Q: The target is methylated-DNA--protein-cysteine methyltransferase from Microctonus, possibly a single domain of it: MVIKVFTMNLNEYNNAVNLSKFKIIYGIHSSPFGNCLIGVTDDQIAICHLWFFDNLSDVCLKIMEDEWPGIELIEDKSVTNEIIKSIFSDVDDNVSIFLKGTDFQINVWEALMNIPKGNTVTYSDVAGMIENPKAIRAVATAIASNRIGYLVPCHRVFPKNNSNTKFRWGVQRKFAMLNYEKATKVIN

The starting binder is a 124-residue nanobody: QVQLQESGGGLVQAGDSLRLSCAASGRTASKYDMGWFRQAPGKEREFVAGIARSVDLTHYADFVKGRFTISRDNVKNTVYLQMNSLKPEDTAVYYCAAFGPGRLLSNLEKAAYWGQGTQVTVSS

How does it sit?

A: Mostly on CDR3, with residues numbered sequentially rather than by an antibody scheme. Binder residues 101 to 105 lie against the target's helical N107, E110, A111, M113, N114, M129 and I130. Binder N107 and K110 reach the target's N-terminal strand, while CDR2 touches target I115, P116 and M129. All structures and binding effects here come from computation, not measurement.

Q: Binder K110, in CDR3, hydrogen-bonds to target T7 and forms a salt bridge with target E110. With K110R as the only difference, would predicted binding stay the same?

A: No, it would increase, making this the incumbent, the best design so far. Arginine keeps the bridge, and binder L104 gains a backbone hydrogen bond to target E110, though the T7 bond and framework bonds to target M1 and N188 disappear. The broader charged group may suit the glutamate better.

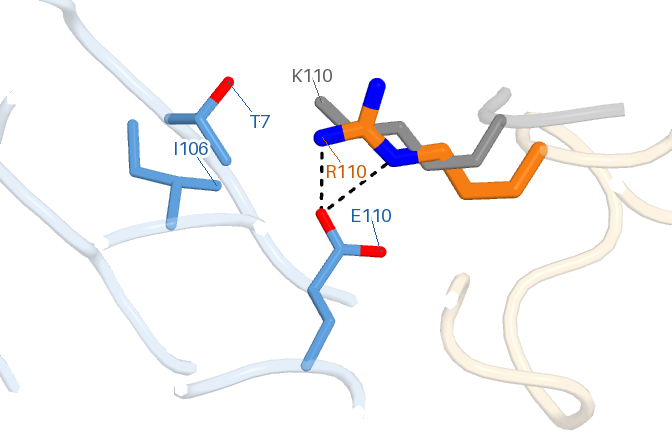
K110R beside target T7, I106 and E110, with the old side chain gray, the new one orange and target residues blue. Only one of the repeated predictions is pictured each time, with dashes for its possible hydrogen bonds; the description keeps to bonds found in a majority of the models.

Q: Binder N107, also in CDR3, now only grazes target V5. What does N107L do to predicted affinity?

A: Reduces it sharply, leaving no reliable pose. Leucine's branched, nonpolar end may fit poorly beside the strand's backbone.

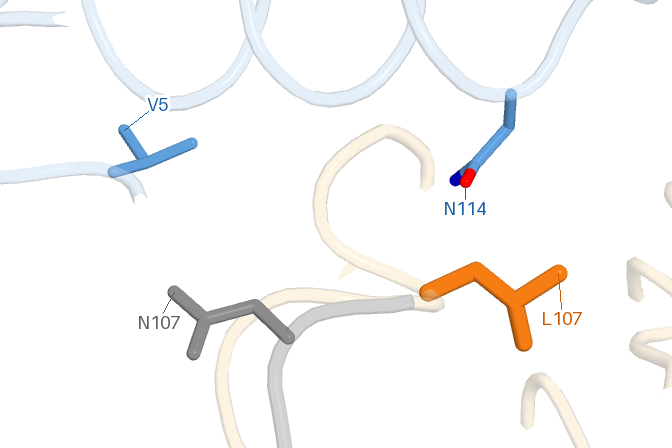
N107L overlaid on the incumbent's pose, near target V5 and N114.

Q: Binder R103 pairs with target E110, and its backbone bonds to target N114. Binder L104 rests against target V5, E110 and M113. Is R103Q/L104F a predicted improvement?

A: No, a long step backward, without a dependable pose. Lost charge or added bulk could be responsible.

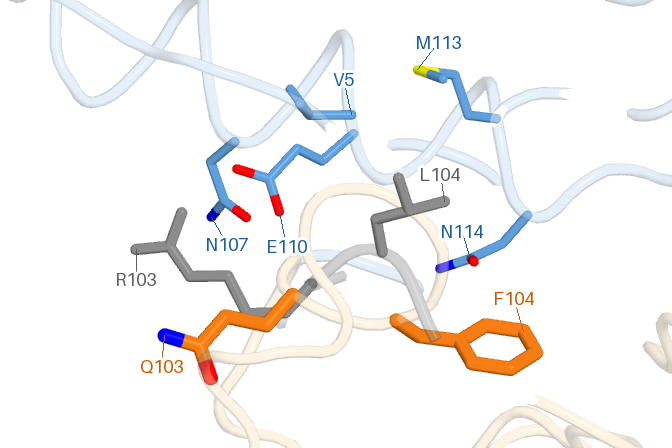
R103Q/L104F overlaid on the incumbent's pose, near target V5, E110, M113 and N114.

Q: Next to that leucine, binder S106 brushes target V2 and I3. Is L104I/S106A deleterious to modelled binding?

A: Yes, severely, and the placement becomes uncertain. Isoleucine branches closer to the backbone and alanine lacks the hydroxyl, but their effects can't be separated.

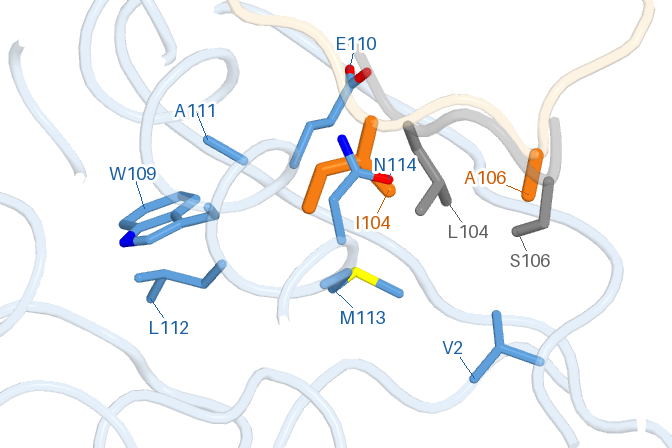
L104I/S106A overlaid on the incumbent's pose, near target V2, E110 and M113.

Q: Does R103Q alone, at the arginine paired with target E110, help or hurt predicted binding?

A: Hurts, badly. Glutamine retains the backbone bond to target N114 but loses the salt bridge, suggesting that the charge matters. This mutation could by itself account for the poor showing of R103Q/L104F.

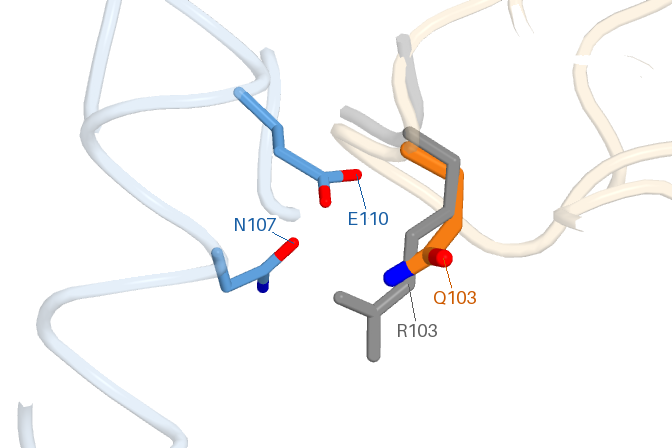
R103Q beside target N107 and E110.

Q: What happens to predicted binding with S106V, at the serine skimming target V2 and I3?

A: It gets weaker. Valine touches those residues just as lightly, and binder L104 loses its backbone bond to target E110. Perhaps the loop shifts without the hydroxyl.

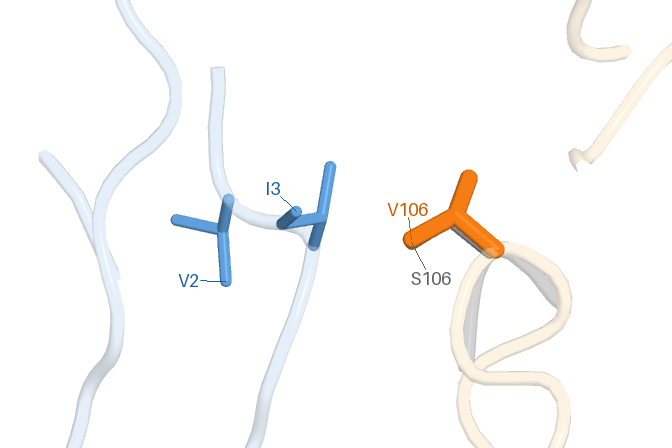
S106V beside target V2 and I3.

Q: In CDR3, binder P101 leans on target I130 and E131, and L104 on V5, E110 and M113. With P101Y/L104S, would modelled binding stay the same?

A: No, it would fall steeply, with no trustworthy pose. Losing either proline's rigidity or leucine's nonpolar surface might explain that.

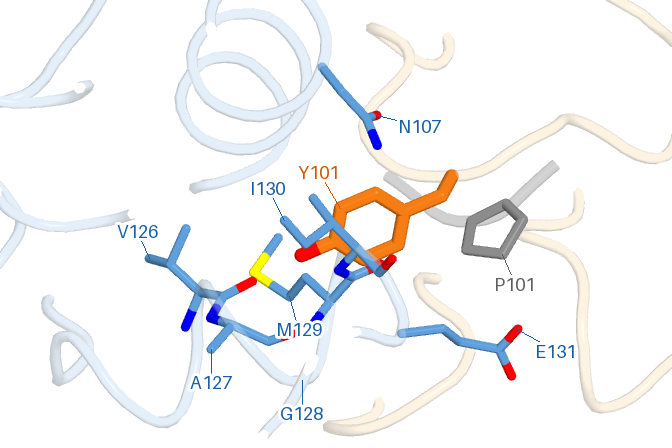
P101Y overlaid on the incumbent's pose, near target M129, I130 and E131.

Q: Binder G102 makes backbone-to-backbone hydrogen bonds with target A111 and M129. What does G102Y do to computed affinity?

A: Reduces it greatly, and no convincing pose emerges. Backbones this close probably leave no room for an aromatic ring.

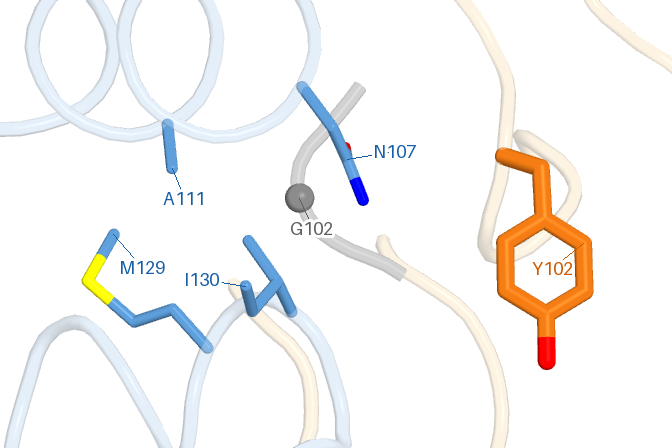
G102Y overlaid on the incumbent's pose, near target A111, M129 and I130.

Q: Is P101D, replacing just the proline against target I130 and E131, a predicted improvement?

A: No, it's far worse, with no settled placement. Aspartate likely loosens the loop and brings negative charge near target E131.

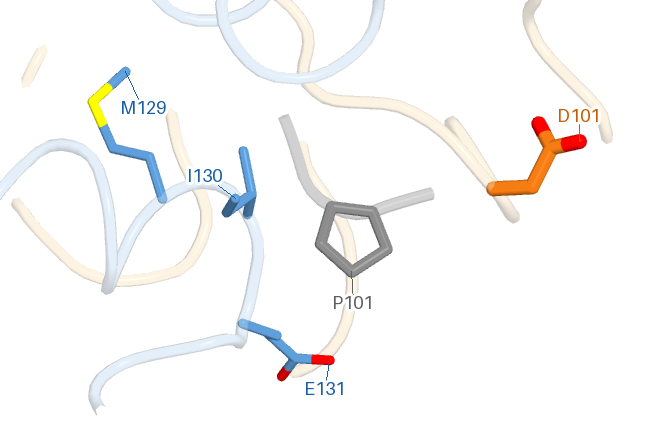
P101D overlaid on the incumbent's pose, near target M129, I130 and E131.

Q: Binder E109, in CDR3, makes glancing contact with target K4. Is E109W deleterious to predicted binding?

A: Yes, strongly, and the pose is unresolved. So faint a contact explains little, though attraction to the lysine or the loop's shape may matter.

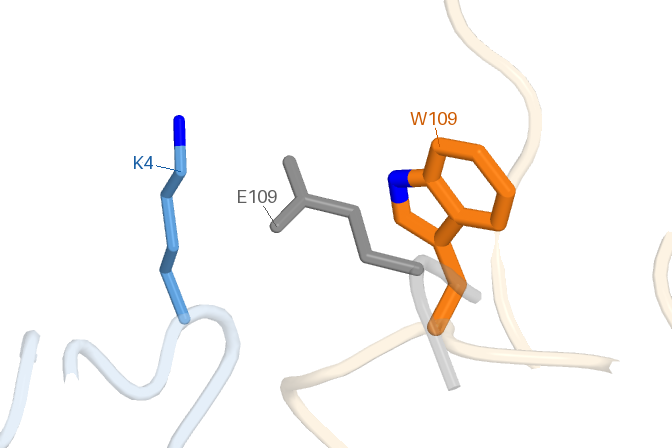
E109W overlaid on the incumbent's pose, near target K4.

Q: Binder R110 forms a salt bridge with target E110. Does R110N help or hurt in the prediction?

A: Hurts. Asparagine hardly reaches the glutamate, and binder L104 loses its bond there, although framework D62 regains one to target M1. The side chain is presumably too short and lacks the needed charge.

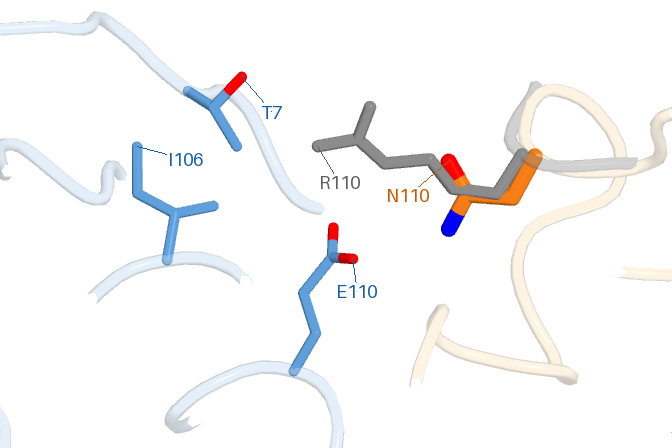
R110N beside target T7, I106 and E110.

Q: What happens to modelled binding if that same bridging arginine takes the R110Y mutation?

A: It gets much weaker, with no credible pose. Tyrosine has length but no positive charge, which the lysine and arginine preferred here both supply.

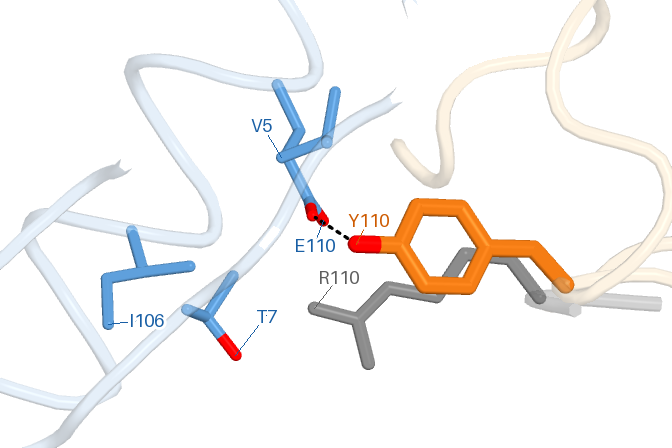
R110Y beside target V5, T7, I106 and E110.

Q: In CDR2, binder R53 makes a salt bridge with target E131. With only R53W, would predicted binding stay the same?

A: No, it would decrease. Tryptophan finds no lasting contact, and binder D62's renewed bond to target M1 evidently doesn't replace the charge pair.

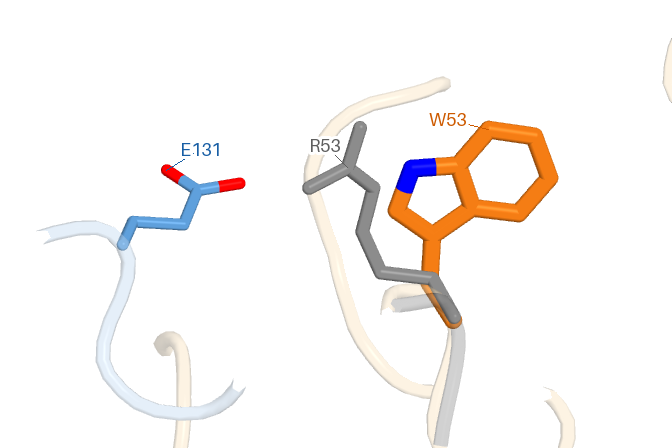
R53W beside target E131.

Q: Back at binder N107, lightly touching target V5, what does N107Q do to predicted affinity?

A: Reduces it greatly. Glutamine lies against target K4 and V5 and bonds to V5's backbone, yet binder L104 loses its bond to target E110. Like leucine, it may displace the loop, so extra contacts needn't mean a better design.

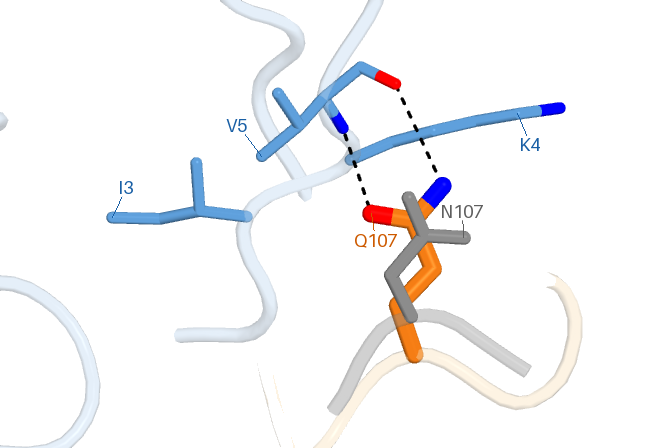
N107Q beside target I3, K4 and V5.

Q: Is S106T, at the serine just reaching target V2 and I3, a predicted improvement?

A: Yes, and it becomes the incumbent, carrying K110R with it. Threonine has no persistent target contact, but binder H59 in CDR2 now touches target N114 and P116 and bonds to N114's backbone. The effect seems indirect. Since similarly shaped valine does worse, the hydroxyl may help set the loop.

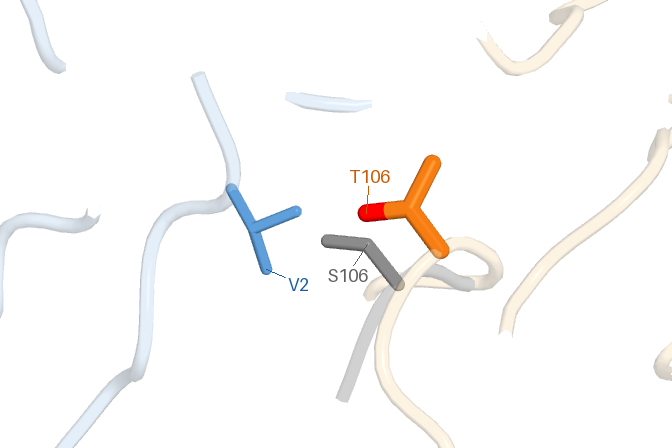
S106T beside target V2.

Q: Binder R103 still pairs with target E110, and binder E109 grazes target K4 and V5. Is R103H/E109Y deleterious to predicted binding?

A: Yes, very. Histidine keeps only the backbone bond to target N114, tyrosine makes no stable contact, and binder R110 loses a bond to target V5's backbone. The missing salt bridge is a plausible cause, but both positions also suffer when mutated singly.

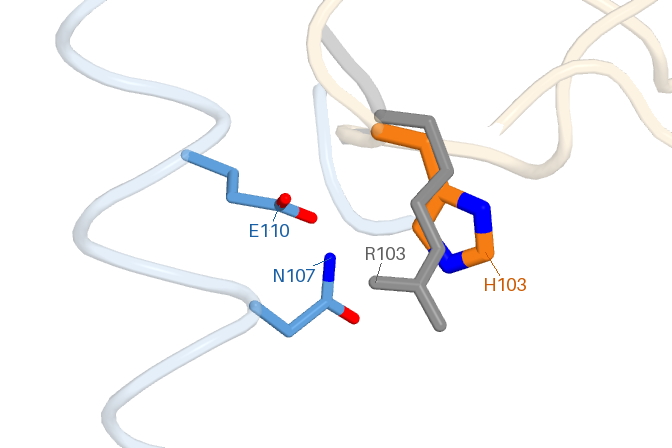
R103H beside target N107 and E110.

Q: Binder P101 meets target I130 and E131, while L104 now contacts target E110 and M113. Does P101L/L104I help or hurt modelled binding?

A: Hurts greatly, leaving the pose in doubt. Both positions stay nonpolar, so shape probably matters, though neither mutation can be singled out.

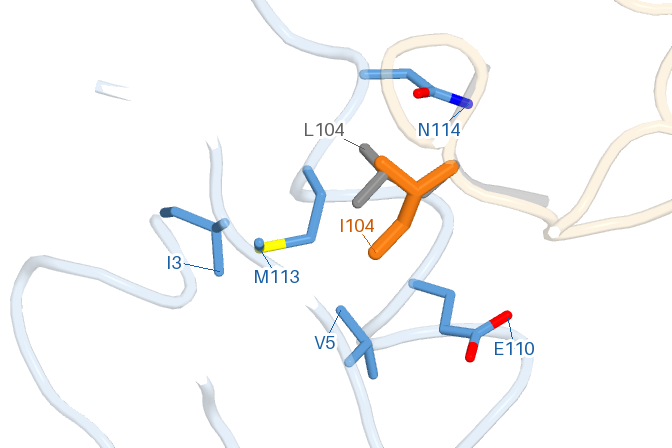
L104I overlaid on the incumbent's pose, near target V5, E110 and M113.

Q: Binder A52, in CDR2, has no regular target contact. Binder L105, in CDR3, rests on target N114 and bonds to it through the backbone. What happens to predicted binding with A52L/L105F?

A: It improves, giving a new incumbent. Phenylalanine preserves both interactions, and leucine now reaches target N114 too. Binder R53 gains packing against target E131 and a bond to G128's backbone, while binder S54 and V55 lose contacts with target M129, and H59 loses its bond to N114. The larger side chains may fill space around N114, but neither earns the credit alone.

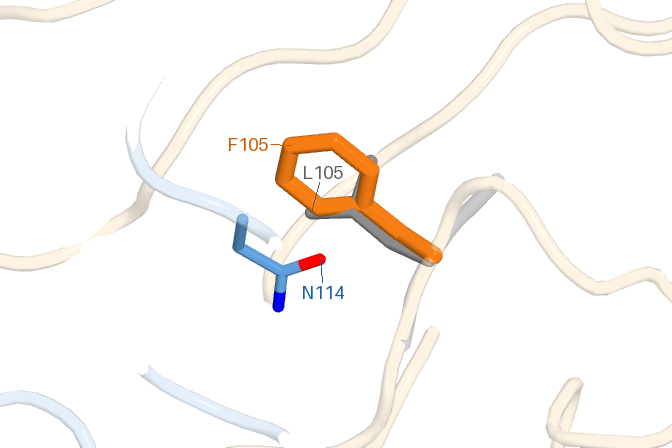
L105F beside target N114.

Q: Which design is best overall?

A: The one carrying A52L/L105F/S106T/K110R, which has a confidently modelled interface and is predicted to bind far better than the start: QVQLQESGGGLVQAGDSLRLSCAASGRTASKYDMGWFRQAPGKEREFVAGILRSVDLTHYADFVKGRFTISRDNVKNTVYLQMNSLKPEDTAVYYCAAFGPGRLFTNLERAAYWGQGTQVTVSS

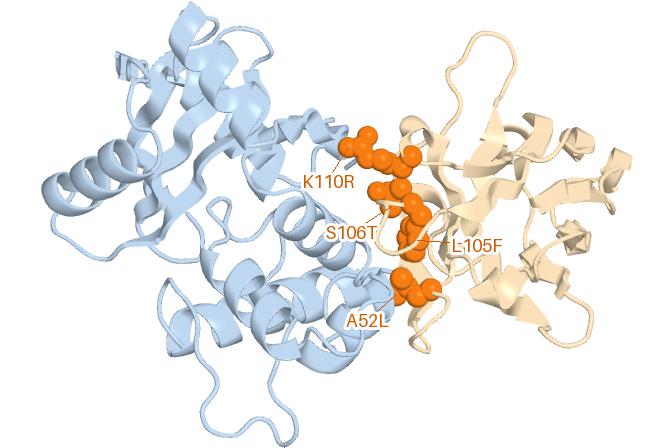
The final complex, with the target pale blue, the binder pale orange and side chains differing from the start as orange spheres.

Q: What does this target want from a binder?

A: The predictions favor positive side chains facing its glutamates: binder R110 at target E110, and binder R53 at target E131. They also favor keeping R103, although its salt bridge isn't evident in the final model.

In CDR3, they favor rigid P101 against target I130, and G102 allowing backbone bonds to target A111 and M129. Binder L104 covers target V5, E110 and M113 and seems worth retaining, though it is never mutated alone. Around target N114 they favor the larger nonpolar pair L52 and F105, and at binder 106 a small hydroxyl side chain, preferably threonine.

They disfavor removing those positive charges, adding bulk at binder 102, placing an acid at 101, enlarging binder N107 or putting an aromatic ring at 109. Even positions that hardly touch the target can have large predicted effects.